# Side-chain changes in a minibinder against C. elegans R07B1.7

A surface built largely from glycines, serines and aspartates offers a binder little hydrophobic area to bury, and its polar groups need new partners when they give up water. The site considered here, on the uncharacterized Caenorhabditis elegans protein R07B1.7, posed this problem, with an exposed leucine lying among small, polar and acidic residues.

Target sequence: MFRNLTEQIDNSVCVYCLKSDIPTSTTDIPTSTTPMTTSAPTTTMPRTVCQSCTLDATTVIMVHPSAKPFTSDTIDDTQTCAIRTLVCDARSPGGDVLVSFNRDDSGSTGGPNTFTTILNCNDDMQWTLSGIVITEIECQSA

Starting minibinder, 65 residues: MIEIELENKEDYQKAKEYIGQGKSDLNKVFPELKEIQIKDPDAAYSPSKRKKDGKTKYYLHILRA

All structures were modeled, and every verdict on binding was predicted from those models rather than measured. Each mutant was made from, and compared with, the best design so far, called the baseline. Mutations always refer to the binder.

## 1. M1→P

Computed binding went up with M1→P. The binder's N-terminal methionine had rested against target D96, L98 and G110, with a backbone hydrogen bond to D96. Proline gave up that bond and the L98 contact and lay against D96, G110 and G111. Its compact, rigid ring may suit the flat surface that adjacent glycines present. This mutant became the baseline.

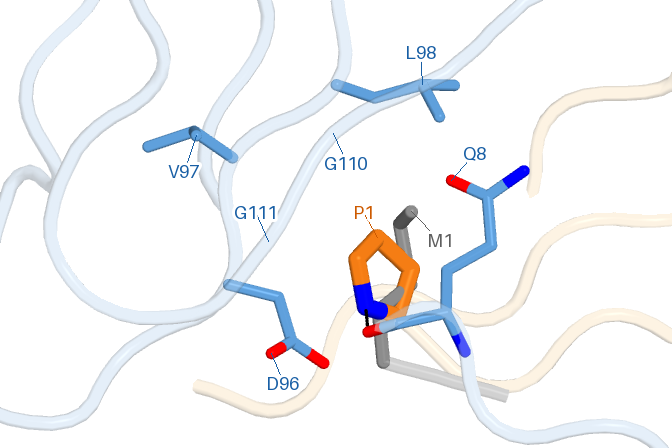
M1→P near target D96, L98, G110 and G111, with the old binder overlaid on the new pose, the old side chain in gray, the new in orange and target residues in blue. Dashes in these pictures mark polar contacts in a single prediction; the text follows the consensus of the predictions, so the two can differ.

## 2. E5→Q, S48→H and R64→N

Together, E5→Q, S48→H and R64→N left the prediction about level. The pose shifted, and binder position 48 exchanged target G107 for H64, D104 and a hydrogen bond to Q140. Position 5 kept its backbone pairing with target R3, while N64 hydrogen-bonded to target D96 without arginine's salt bridge. Gains and losses may have offset one another, and the baseline stood.

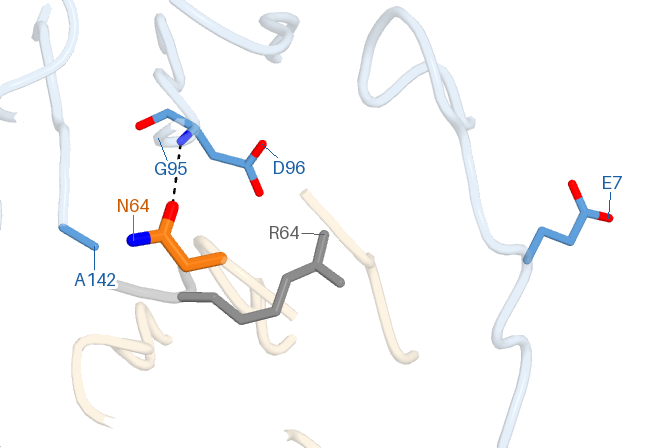
R64→N beside target E7, G95, D96 and A142.

## 3. R64→Y

R64→Y made no appreciable difference in silico. In the binder's C-terminal loop, tyrosine lost the salt bridge to target D96 but preserved the backbone hydrogen bonds to it. This suggested that the main chain mattered more here than the charge, although contacts also changed elsewhere. Arginine was retained.

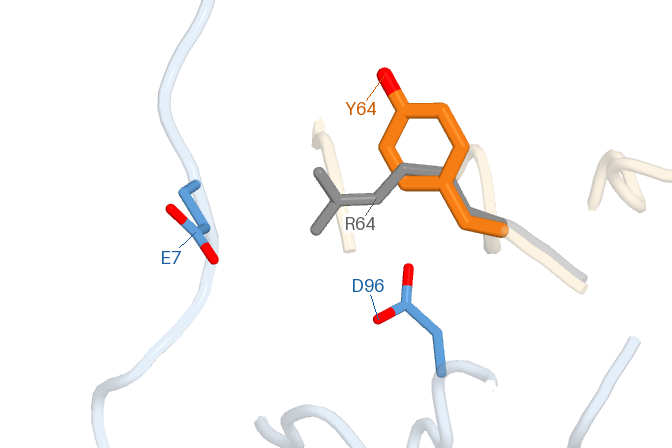
R64→Y with target E7 and D96.

## 4. Y12→F and E32→S

The mutant carrying Y12→F and E32→S came out ahead in the prediction. In the binder's first helix, F12 stayed against target D104 without tyrosine's hydrogen bond. In the second helix, S32 lost the contact that glutamate had made with target F2. These losses did not explain the gain, and neither mutation was tested alone. Both entered the baseline.

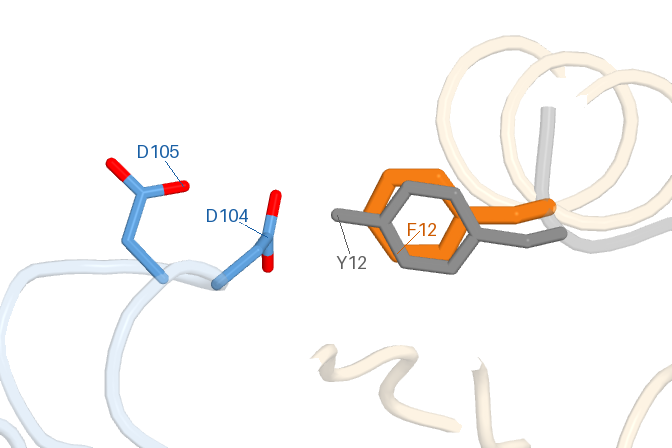
Y12→F next to target D104 and D105.

## 5. I4→L and K49→R

Computed binding held steady with I4→L and K49→R. Position 4, in the binder's first strand, had no stable target contact in either form. In the second strand, arginine reproduced lysine's backbone hydrogen bonds with target D104 and G107 and its salt bridge to D105, so either cation appeared to serve. Binder K16 lost its salt bridge to target D104. The baseline was unchanged.

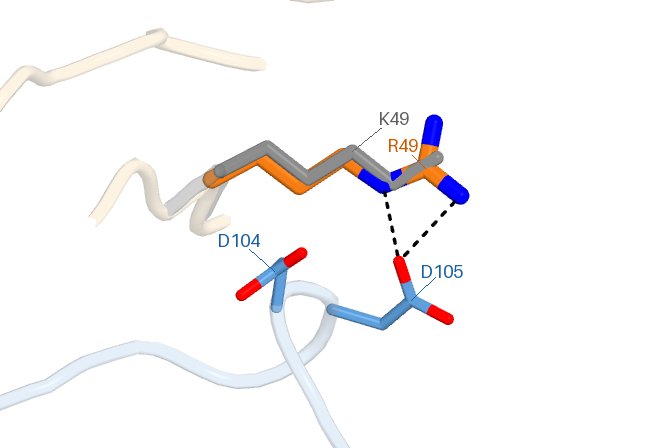
K49→R facing target D104 and D105.

## 6. E3→R

The charge reversal E3→R produced neither a predicted gain nor a loss. Glutamate had made no lasting contact from the first strand, whereas arginine paired its backbone with target E7 and touched I9. The pose shifted, however, separating binder P1 from target G110 and G111, and binder F12 from target D104. This apparent trade was not carried forward.

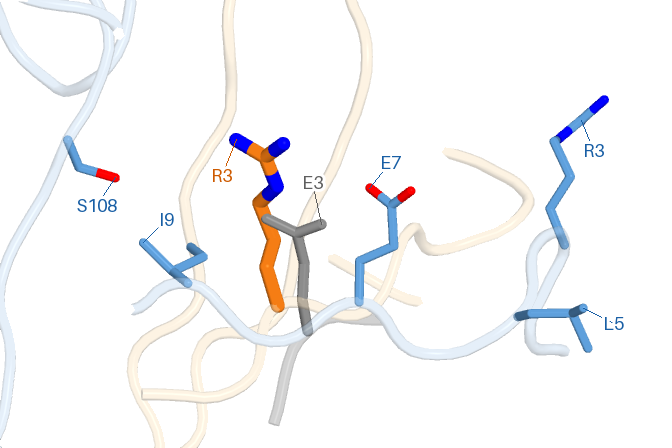
E3→R among target R3, L5, E7 and I9.

## 7. P1→N, I2→Y and A65→H

With P1→N, I2→Y and A65→H, the design underperformed in silico. Binder N1 hydrogen-bonded to target D96 and the V97 backbone but lost proline's contacts with L98, G110 and G111. Binder Y2 found no stable partner, and H65 bonded to the backbone of target A142. The new polar bonds may not have repaid the cost of shedding water, though no single mutation could be blamed. None was kept.

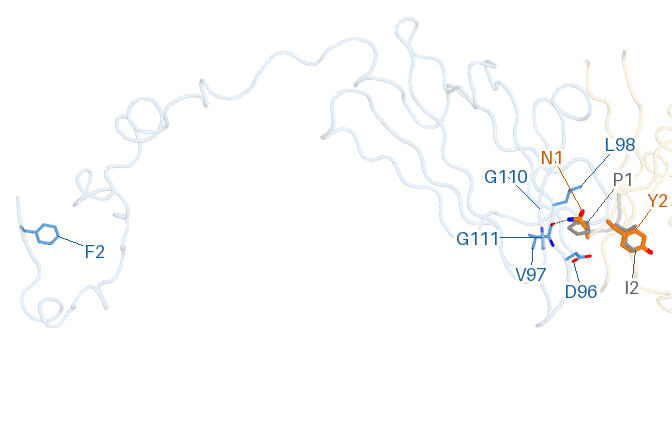
P1→N and I2→Y with target F2, D96, V97, L98, G110 and G111.

## 8. I2→N

On its own, I2→N gave a predicted loss. Isoleucine had only grazed target D96, and asparagine made no persistent contact, while binder R64 lost its salt bridge to D96. Because β-branched hydrophobic residues favor strands, I2 may have helped indirectly by holding the binder's first strand in shape. It remained in the baseline.

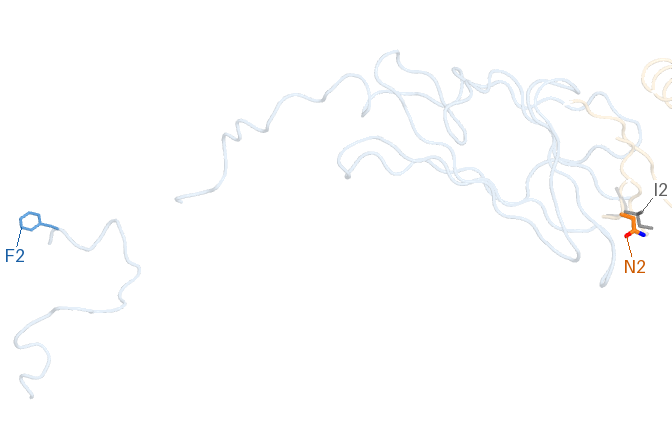
I2→N shown with target F2.

## 9. I36→V, P47→L and K49→R

Combining I36→V, P47→L and K49→R put the mutant slightly behind in the prediction. Binder V36 brushed target L5, position 47 stayed at the margin near target D104, and R49 repeated lysine's interactions. Binder E3 gained a hydrogen bond to target S12 but approached the like-charged D10. That repulsion, or the loss of proline's rigidity, might account for the small decline. The mutant was set aside.

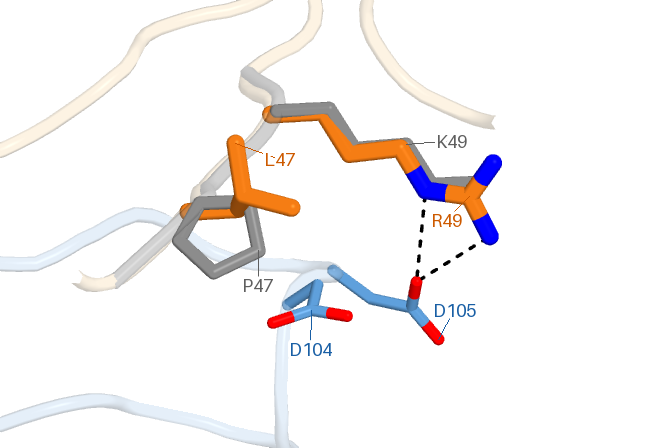
K49→R and P47→L near target D104 and D105, with the old binder overlaid on the new pose.

## 10. I4→L, K49→R and I62→V

A slight predicted gain followed I4→L, K49→R and I62→V. Binder L4 had no stable target contact, R49 preserved lysine's bonds, and position 62, in the third strand, only skimmed target D96 before and after. Comparison with mutant 5 pointed to I62→V as the difference, at least in this combination, but the contacts offered no reason. All three mutations joined the baseline.

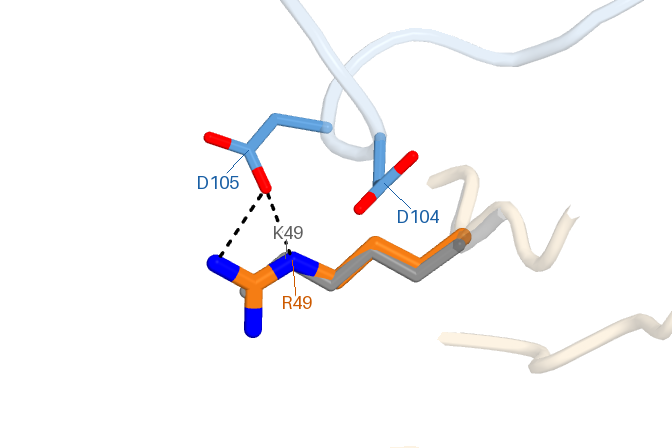
K49→R alongside target D104 and D105.

## 11. E7→K and H61→Y

The pair E7→K and H61→Y roughly tied with the baseline in silico. Loop position 7 did not engage the target with either charge. In the third strand, tyrosine covered target L98 and S108 as histidine had, and binder S48 exchanged its contact with target G107 for hydrogen bonds to S108. Neither mutation was adopted.

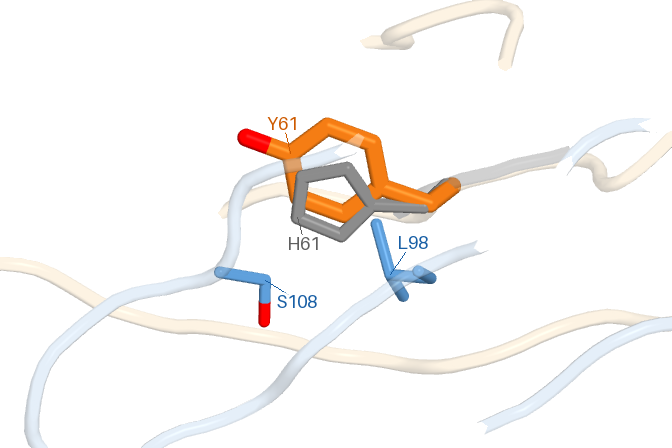
H61→Y against target L98 and S108.

## 12. E3→R

Made on the updated baseline, E3→R left computed binding essentially where it was. The previously unengaged position now formed a salt bridge with target D10 and a backbone hydrogen bond to T6, while binder S48 lost contact with target G107. As in mutant 6, added contacts with the target's N-terminal segment brought no net benefit, and glutamate stayed.

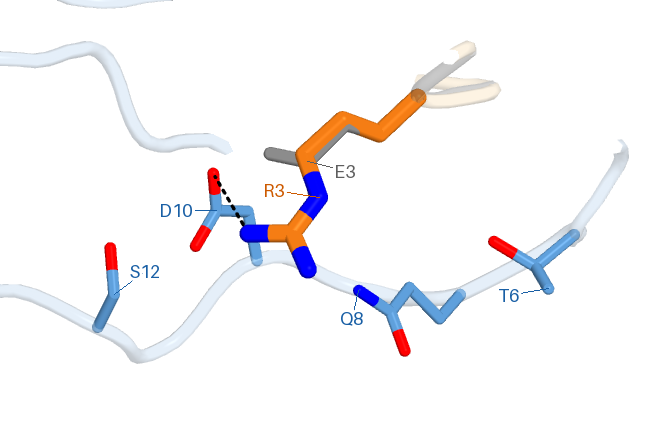
E3→R near target T6, Q8, D10 and S12, with the old binder overlaid on the new pose.

## 13. P1→M, I38→K and R49→K

Computed binding went down sharply with P1→M, I38→K and R49→K. Methionine regained its backbone bond to target D96 and touched L98 instead of G111. Binder K49 matched arginine's interactions, and position 38, in the second helix, had no stable target contact either way. Undoing the first mutation probably contributed, and a charge in place of I38 may have disturbed the binder's fold, but the contacts alone did not explain so large a drop. The baseline was kept.

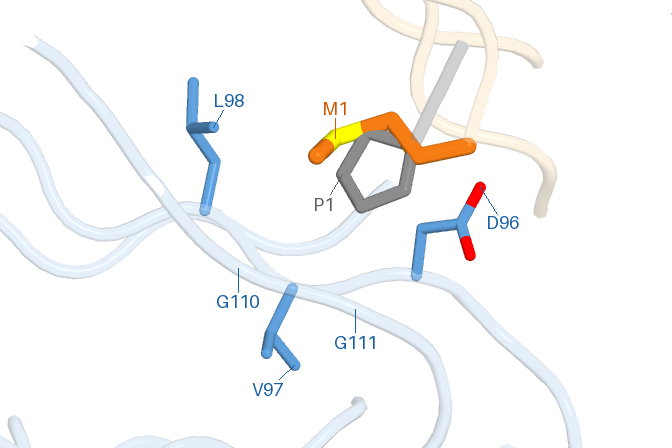
P1→M beside target D96, V97, L98, G110 and G111.

## 14. H61→Y

Alone, H61→Y was neutral in the prediction. Both rings lay against target L98 and S108, and binder S48 again traded target G107 for hydrogen bonds to S108. The patch appeared to accept either flat ring without rewarding the larger one. Histidine was retained.

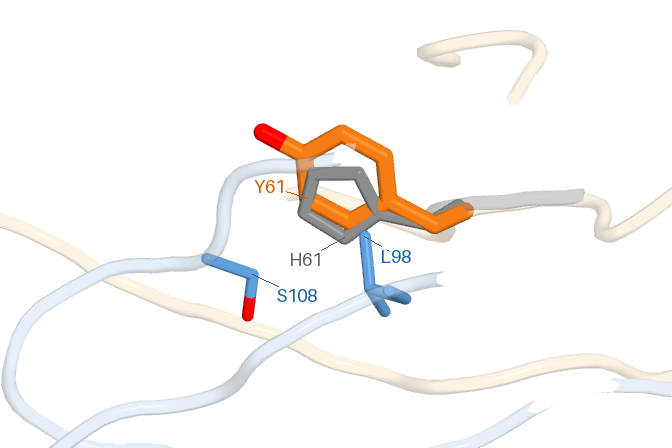
H61→Y with target L98 and S108.

## 15. E3→R, E7→K and H61→Y

Bringing together E3→R, E7→K and H61→Y yielded no clear predicted change. Binder R3 and K7 made no lasting target contact, and Y61 added a hydrogen bond to the backbone of target S108, while binder K16 lost its salt bridge to target D104. Extra positive charge without a partner seemed to offer little, even against an acidic site. The baseline stood.

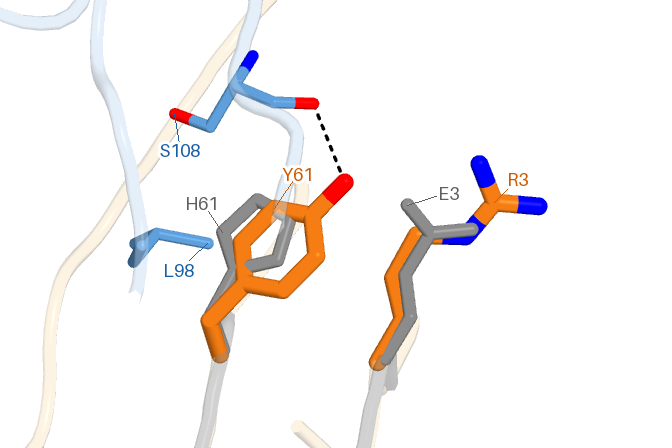
H61→Y and E3→R, shown with target L98 and S108.

## 16. P1→M, A43→G and S46→I

The mutant with P1→M, A43→G and S46→I came out behind in the prediction. Position 1 again lost target G111, and loop position 43 remained only lightly in touch with target A142. In the second strand, isoleucine replaced serine's hydrogen bond to target Q140 with nonpolar contact against L98 and Q140. The missing proline, the lost bond or glycine's flexibility could each have contributed. The mutations were discarded.

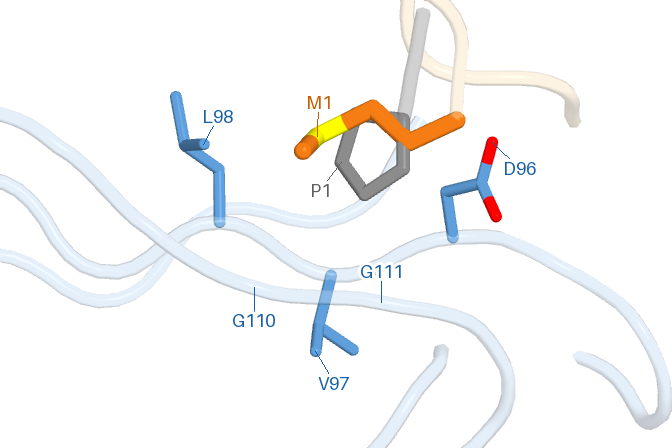
P1→M near target D96, L98, G110 and G111.

## 17. K39→A, R49→K and A65→P

K39→A, R49→K and A65→P together resulted in a predicted loss. Helix position 39 had no stable target contact, and K49 kept arginine's bonds. Binder P65 leaned more fully on target A142, but R64 no longer fitted closely against target D96, and P1 lost target G110. Proline may have constrained the neighboring R64 backbone, although its effect was not isolated. The mutant was not retained.

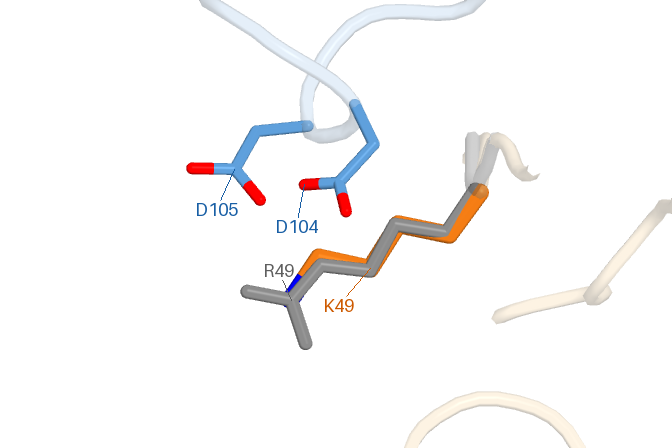
R49→K opposite target D104 and D105.

## The final design and what the target favors

Mutant 10 was the best design overall, carrying M1→P, I4→L, Y12→F, E32→S, K49→R and I62→V. It far outperformed the starting design in silico, and its interface was predicted with confidence.

Final sequence: PIELELENKEDFQKAKEYIGQGKSDLNKVFPSLKEIQIKDPDAAYSPSRRKKDGKTKYYLHVLRA

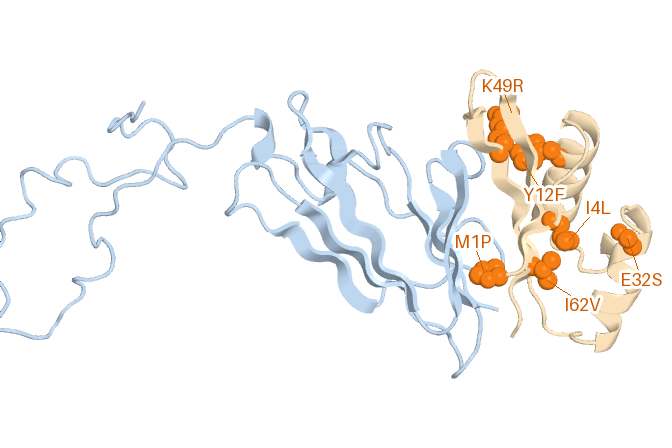
The final complex, with the target in pale blue, the binder in pale orange and the side chains that differ from the start as orange spheres.

The predictions favored a binder that met the target's aspartates with both backbone and side chains. Binder position 49, as arginine or lysine, paired its backbone with target D104 and G107 and formed a salt bridge to D105. Binder F12 and K16 supplied a ring and a cation beside target D104. Binder R64 held target D96 through backbone bonds and a salt bridge, though its charge appeared replaceable.

Around these polar anchors, the models preferred proline at binder position 1 against target G110 and G111, and accepted histidine or tyrosine at 61 over target L98 and S108. Binder L63 and A44, neither of them varied, gave nonpolar cover to target L98 and A142 respectively, and S46 offered a hydroxyl to target Q140.

The predictions argued against replacing binder I2 with asparagine or giving up P1. Less certainly, since they appeared only in combinations, lysine at 38, isoleucine at 46 and proline at 65 were also disfavored. Added positive charge at binder positions 3 and 7 and extra contacts with the target's N-terminal segment brought no computed gain.